# Tuning an antibody against a bacterial DUF1918 protein

The target is a bacterial DUF1918 domain-containing protein, possibly just one domain of it. The binder is an antibody Fv with a heavy chain (HC) and a light chain (LC).

Target sequence: MSMQRIRDYYGVPAKRGMRVTVDGKPGVITGTTRGPMHLRVRFDHAPKHTIPAHPTWEVEYNNPETETTP

Starting design: VH: EVQLVESGGGLVQPGGSLRLSCAASGFTISSYHMHWVRQAPGKGLEWVAEFSRNGGVTYYADSVKGRFTISADTSKNTAYLQMNSLRAEDTAVYYCARLGDKPPSPLGSGGFDYWGQGTLVTVSS VL: DIQMTQSPSSLSASVGDRVTITCRASQSDFILVAWYQQKPGKAPKLLIYSNDYLQSGVPSRFSGSRSGTDFTLTISSLQPEDFATYYCQQEDDGLWTFGQGTKVEIK

Here is the predicted structure of the unmutated complex.
């Protein structure tokens, strides 16, 4: 439910388990935050923690199916 | 330059309806989350409604759910607040505001960086 | 509902004083607070967002800070034009809440 809110609110293809790059740093989406609508990301360089990440701040969503708009 | 201009306020009887408009210039409204915030005379700020960028989601304060509808017309670069079943406690200056899209970091978010001048709605017999 | 408890509700201070205004959030988790100034008859103006980031064009005497669930707006040296009401704000899962406001009076 919270991930669907992020997808709809920000227009991003986020889902739990998806690989992302945030400002050039790779990681995996593990969930969402309580409070502000941010993702939680486990970065490869710091795998013991999840960190809030704004869904459109320098985020590349890896391996989503590309949607073509007119 | 970014500007927001509200219109449509006025005097209305309880149970009546009004539609407020928020004309945007200097930016594309569909690229930003848009908000309505109201302020009753002599009182503080109360958030009312949000229309998410690209129109994906709307949110409402409990005090207005079922009576107010926020919307936007991207071809006119304008947001709207349809207010139905108005009550005396809805009397306020209504502001539209834009949520900034430039968080300072991945841990941050924007604030309401531009506001209109407000439009007064008076609900009275 | 998420609540922001803002204090004090009003204060009087002299030009040059250091003024602090506090908002307490009801949660201790991830919280982002913004601060607004409002002068009589005018729309609010954003001062601080993301707890401690200064909005462009806002004088550097304004700053924000956080300690636990307490968020503070500081005016390091009060100026006559700082007579206004100040509001904190947060967002929780698409719902937005303002504090009750703090009226700052200059003597």
């Amino acid at each position: 439910m919270s991930m669907q809110r992020i997808r709809d609110y920000y227009g991003v293809p986020a889902k739990r388990g998806m690989r992302v790059t945030v400002d050039g740093k790779p990681g995996v989406i593990t969930g969402t935050t309580r409070g502000p609508m941010h993702l939680r990301v486990r970065f490869d360089h710091a795998p013991k923690h999840t960190i809030p990440a704004h869904p459109t701040w320098e985020v590349e969503y890896n391996n989503p199916e590309t949607e073509t708009t007119p | 330059e970014v500007q927001l201009v509200e219109s449509g306020g006025g005097l209305v009887q309880p149970g009546g309806s009004l539609r407020l408009s928020c004309a945007a210039s200097g930016f594309t409204i569909s690229s930003y989350h848009m908000h309505w915030v109201r302020q009753a005379p002599g009182k503080g700020l109360e958030w009312v409604a949000e229309f998410s960028r690209n129109g994906g989601v709307t949110y409402y304060a409990d005090s207005v759910k079922g009576r107010f509808t926020i919307s936007a017309d991207t071809s006119k670069n304008t947001a709207y607040l349809q207010m139905n079943s108005l009550r005396a406690e809805d009397t306020a200056v209504y502001y539209c505001a834009r949520l900034g899209d430039k968080p300072p970091s991945p841990l941050g978010s924007g604030g309401f960086d531009y506001w209109g001048q407000g439009t007064l709605v008076t609900v009275s017999s | 509902d998420i609540q922001m408890t803002q204090s004090p509700s009003s204060l009087s201070a002299s030009v040059g004083d250091r003024v602090t205004i506090t908002c307490r959030a009801s949660q201790s988790d991830f919280i982002l607070v913004a601060w607004y100034q409002q002068k009589p008859g005018k729309a609010p103006k954003l001062l601080i967002y993301s707890n401690d980031y200064l909005q462009s064009g806002v004088p550097s005497r304004f700053s924000g800070s956080r300690s636990g669930t307490d968020f503070t707006l500081t005016i390091s040296s009060l100026q006559p034009e700082d007579f206004a009401t100040y509001y904190c704000q947060q967002e929780d899962d698409g719902l937005w809440t303002f504090g009750q406001g703090t009226k700052v009076e200059i003597k």

Numbering runs sequentially along each chain, and residues without an HC or LC label belong to the target. The starting site spans helical residues R5, D8 and Y9, the loop from T33 to H38, and a patch around P52, H54 and W57.

All complexes here are computer models, and the binding outcomes drawn from them are predictions rather than measurements. Each variant is built from, and compared with, the current lead, the best design so far.

## LC F30→S/G94→S

LC F30, in CDR-L1, rests against target T33, P36, H38 and P52, while LC G94, in CDR-L3, only grazes M37. What happens when both become serine?

Prediction: The pair is strongly disfavored by the calculation, and no reliable pose emerges. Losing the aromatic ring is a plausible cause, but the glycine change could also be responsible.

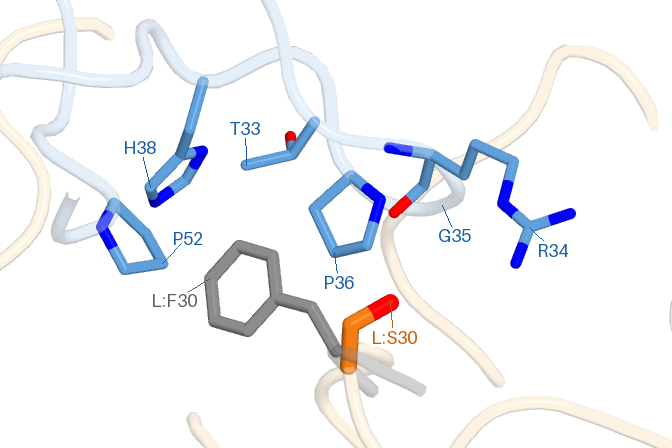
LC F30→S is overlaid on the starting pose near T33, P36, H38 and P52, with the old side chain gray, the new one orange and target residues blue. Here and below, any dashes link polar atoms that lie close in one sampled model; the text follows the consensus of the predictions, so the two can differ.

## HC G56→I/Y59→H

In CDR-H2, HC G56 hardly reaches target D8, and HC Y59 lies against Y9 and M37. How does the design respond to a branched side chain at the first position and a smaller ring at the second?

Prediction: The combination is predicted to be advantageous and becomes the current lead. HC I56 packs against D8, while HC H59 keeps Y9 but lets go of M37. Added surface against the helix may help, though neither change is tested alone.

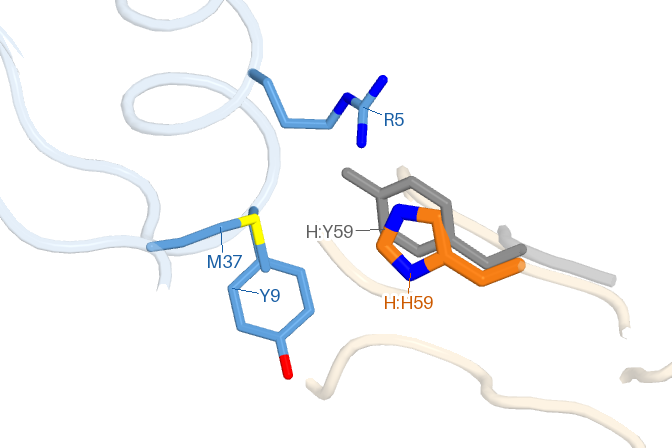
HC Y59→H is shown with target R5, Y9 and M37.

## HC V57→I/LC D93→I

HC V57 sits on target D8 and Y9. LC D93 forms a salt bridge with R5 and backbone hydrogen bonds with R5 and G35. What does isoleucine do in both places?

Prediction: This variant is predicted to be severely damaging, leaving the binding pose uncertain. Removing the charge beside R5, crowding the helix, or both could be at fault.

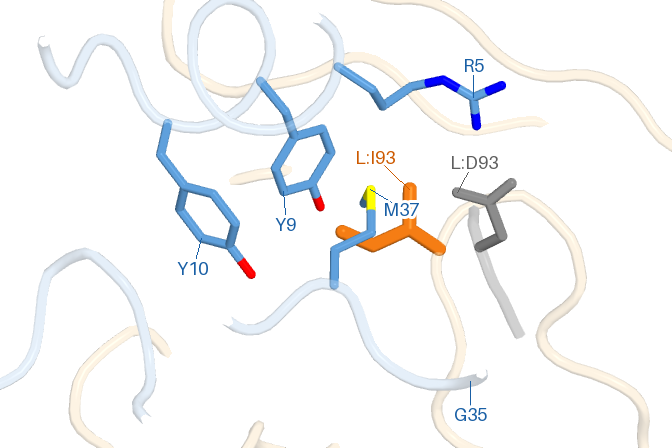
LC D93→I is overlaid on the current lead's pose near target R5, G35 and M37.

## HC G108→S

HC G108, in CDR-H3, hydrogen-bonds through its backbone to target H38. What is the effect of adding a small side chain?

Prediction: The calculation finds it tolerated, and the current lead stays. The H38 bond persists, probably because it needs only the backbone, and HC P106 picks up a contact with A53.

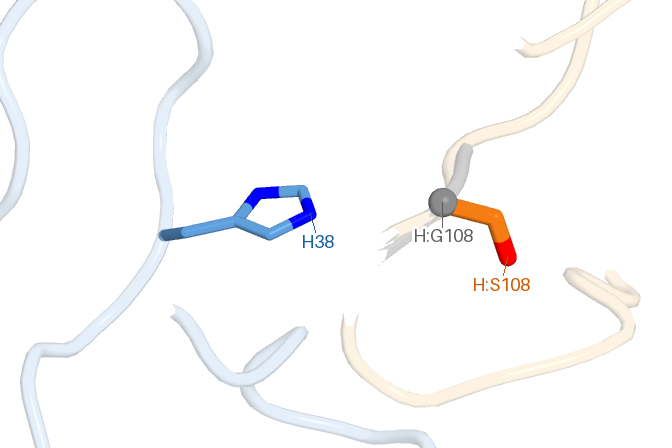
HC G108→S is shown beside target H38.

## HC P104→R/S109→T

HC P104 skims target W57, and HC S109 skims H38 and H54. How do larger residues fare at these CDR-H3 positions?

Prediction: The pair is predicted to be tolerated but is not carried forward. Both new residues remain peripheral. HC L107 takes over the backbone bond to H38 from HC G108 and loses its P52 contact, while HC P103 loses its bond to W57. The loop appears to readjust without net benefit.

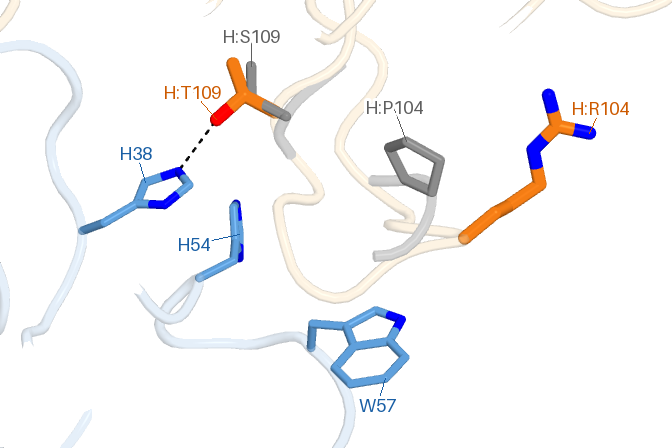
HC P104→R/S109→T is shown with target H38, H54 and W57.

## HC S105→M

HC S105 makes only glancing contact with target W57. What follows from a long, nonpolar replacement?

Prediction: Methionine is heavily disfavored by the calculation, which cannot place the binder with confidence. A small residue may be needed to maintain the shape of CDR-H3.

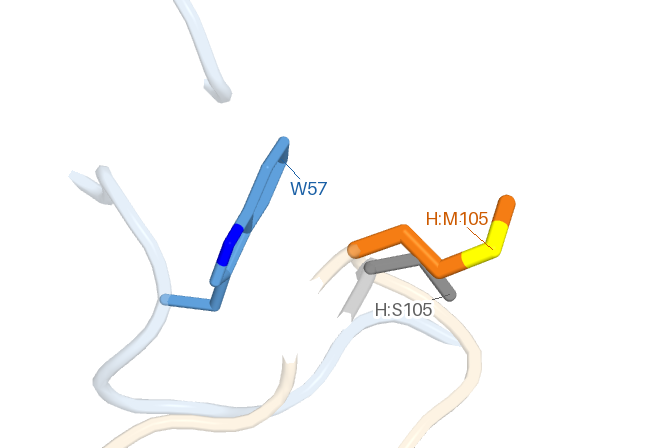
HC S105→M is shown near target W57.

## HC S105→R

What if the same serine, at the edge of target W57, becomes long and positively charged?

Prediction: Arginine is predicted to be damaging, though less so than methionine. It still only brushes W57, while HC R53 gains a bond to the Y10 backbone and HC L107 reaches I51. These contacts do not explain the decline, but both variants suggest that long side chains fit poorly here. Serine stays.

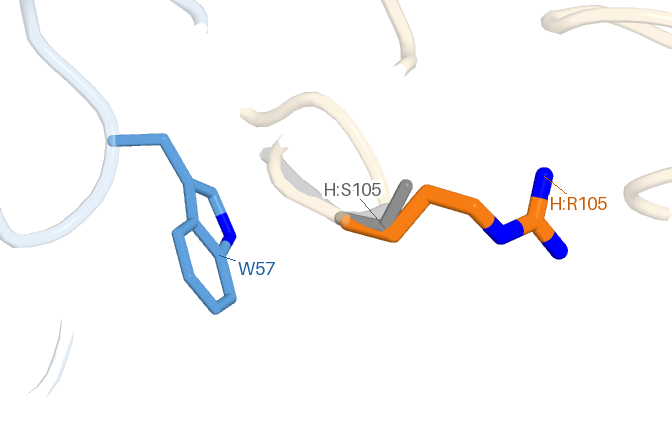
HC S105→R is shown near target W57.

## HC N54→L

HC N54, in CDR-H2, hydrogen-bonds to the backbone of target D8. What comes of substituting a nonpolar side chain of similar size?

Prediction: The calculation favors leucine, making this variant the current lead. HC L54 lightly touches D8, Y9, Y10 and G11. Meanwhile, HC R53 bonds to the Y10 backbone and HC V57 packs against R5. The loop may sit better along the helix, outweighing the lost bond.

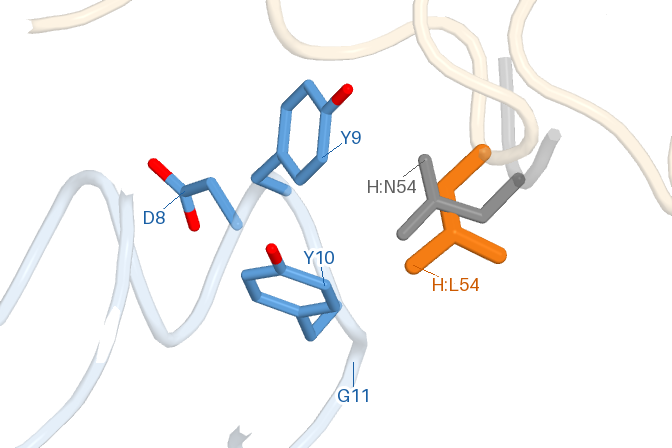
HC N54→L is shown with target D8, Y9, Y10 and G11.

## LC D92→L

LC D92 lies against target G35 and hydrogen-bonds to its backbone. How does leucine compare?

Prediction: Leucine is predicted to be tolerated, with no gain to carry forward. It scarcely meets G35. Neighboring LC D93 gains a bond to the G35 backbone, perhaps compensating, but loses its salt bridge and backbone bond with R5. That salt bridge therefore seems dispensable in this setting.

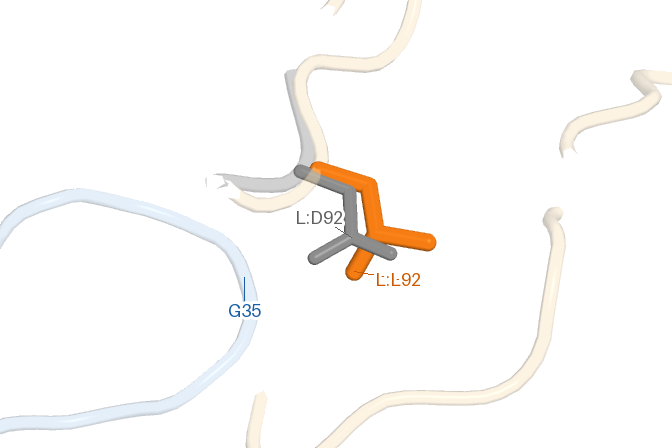
LC D92→L is shown beside target G35.

## HC P106→W

HC P106 rests on target W57 and shares a backbone hydrogen bond with H54. What does a bulky double ring do here?

Prediction: Tryptophan is disfavored by the calculation and is dropped. It keeps the H54 bond and contacts I51, A53 and W57, while HC P103 loses its bond to W57. The rigid ring may be too large to fit comfortably.

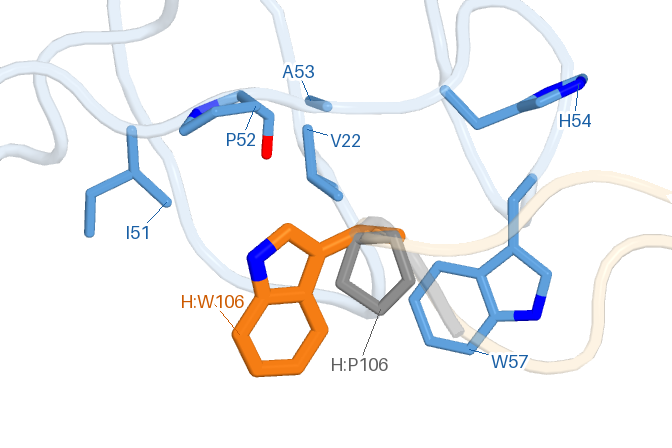
HC P106→W is shown with target V22, I51, A53, H54 and W57.

## LC D92→N

What happens if LC D92, bonded to the backbone of target G35, keeps its shape but loses its charge?

Prediction: The change is predicted to be neutral, so aspartate remains. Asparagine packs against G35 without the hydrogen bond, and a salt bridge between LC D29 and R40 disappears. As with leucine, the charge at this position appears unnecessary.

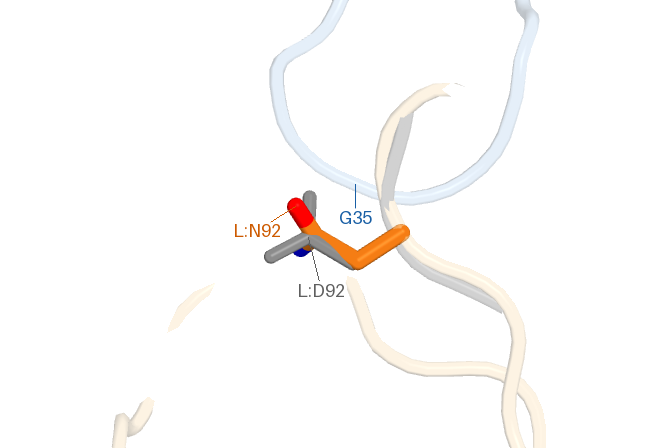
LC D92→N is shown beside target G35.

## HC P106→F

How does a single aromatic ring perform in place of HC P106, next to target H54 and W57?

Prediction: Phenylalanine is tolerated in the calculation without displacing the current lead. It contacts V22, I51, A53 and W57 and retains the H54 bond, while HC L107 gains a backbone bond to H38. The extra packing may be offset by the cost of accommodating a rigid ring.

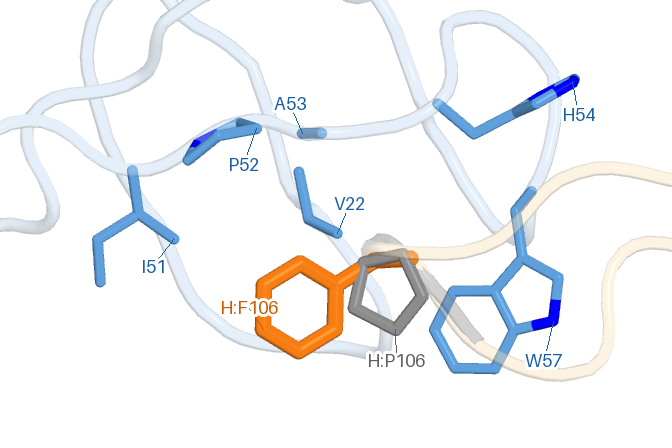
HC P106→F is shown with target V22, I51, A53, H54 and W57.

## HC G108→S with HC L54 present

HC G108 still bonds to target H38 through its backbone. What does serine do now that CDR-H2 has changed?

Prediction: Again the predicted difference is negligible, and glycine stays. The H38 bond survives, consistent with an interaction that either small residue can supply.

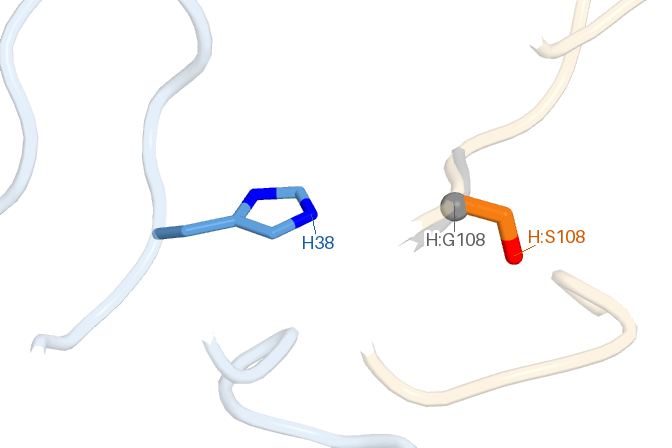
HC G108→S is shown next to target H38.

## HC S109→P/LC G94→L

HC S109 lightly touches target H38 and H54, and LC G94 lightly touches M37. What results from a stiffer residue at the first and a bulkier one at the second?

Prediction: Together they are predicted to be highly damaging, and no dependable pose is found. Both variants that replace LC G94 fare very poorly, hinting that glycine matters there, but each carries another change that could be to blame.

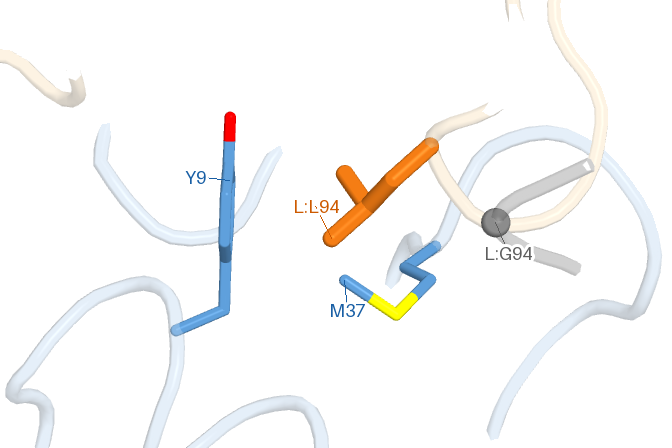
LC G94→L is shown near target Y9 and M37.

## HC P106→M

How does a flexible, unbranched side chain compare with HC P106, which packs against target W57 and bonds to H54?

Prediction: Methionine is favored by the calculation and becomes the current lead. It keeps the H54 bond and contacts V22, F43, I51, A53 and W57. HC L107 gains a backbone bond to H38, although the HC P103 bond to W57 and the LC D29 salt bridge with R40 are lost. Flexibility probably lets methionine reach F43 and fit this nonpolar pocket better than either aromatic residue.

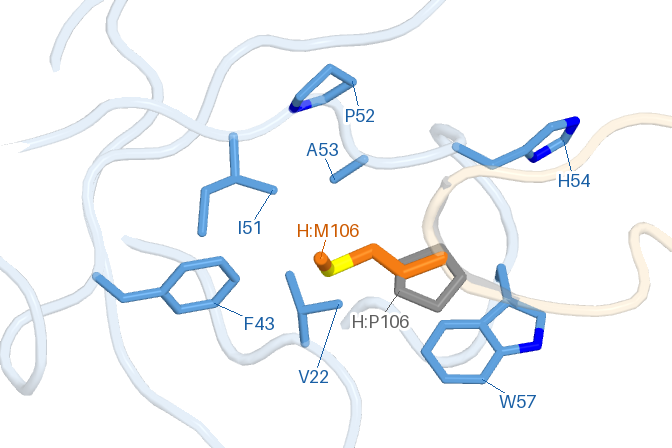
HC P106→M is shown with target V22, F43, I51, A53, H54 and W57.

## The final design

The best design overall carries HC N54→L/G56→I/Y59→H/P106→M and an unchanged LC. It is predicted to be far better than the start, with a confidently modeled interface.

Final design: VH: EVQLVESGGGLVQPGGSLRLSCAASGFTISSYHMHWVRQAPGKGLEWVAEFSRLGIVTHYADSVKGRFTISADTSKNTAYLQMNSLRAEDTAVYYCARLGDKPPSMLGSGGFDYWGQGTLVTVSS VL: DIQMTQSPSSLSASVGDRVTITCRASQSDFILVAWYQQKPGKAPKLLIYSNDYLQSGVPSRFSGSRSGTDFTLTISSLQPEDFATYYCQQEDDGLWTFGQGTKVEIK

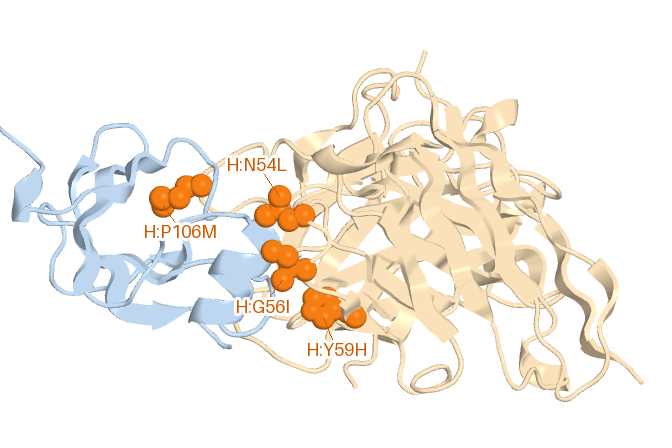
The final complex shows the target in pale blue, the binder in pale orange and the changed side chains as orange spheres.

## What this target wants from a binder

Along the target helix, the predictions favor nonpolar side chains at HC 54, 56 and 57, with the evidence clearest for L54. HC H33, E50, S52 and H59 surround Y9, with E50 hydrogen-bonding to it. HC H59 also bonds to R5 in the final model, and HC R53 bonds to the Y10 backbone.

In the pocket lined by V22, F43, I51, A53 and W57, they favor flexible, nonpolar methionine at HC 106. The CDR-H3 backbone supplies bonds to H54 and H38, and either glycine or serine serves at HC 108.

At the T33 to H38 loop, the favored designs retain aromatic LC F30, acidic LC D93 and tiny LC G94, although none is tested alone. LC 92 is more permissive.

The predictions argue against long side chains at HC 105 and tryptophan at HC 106, where added contacts do not translate into better predicted binding.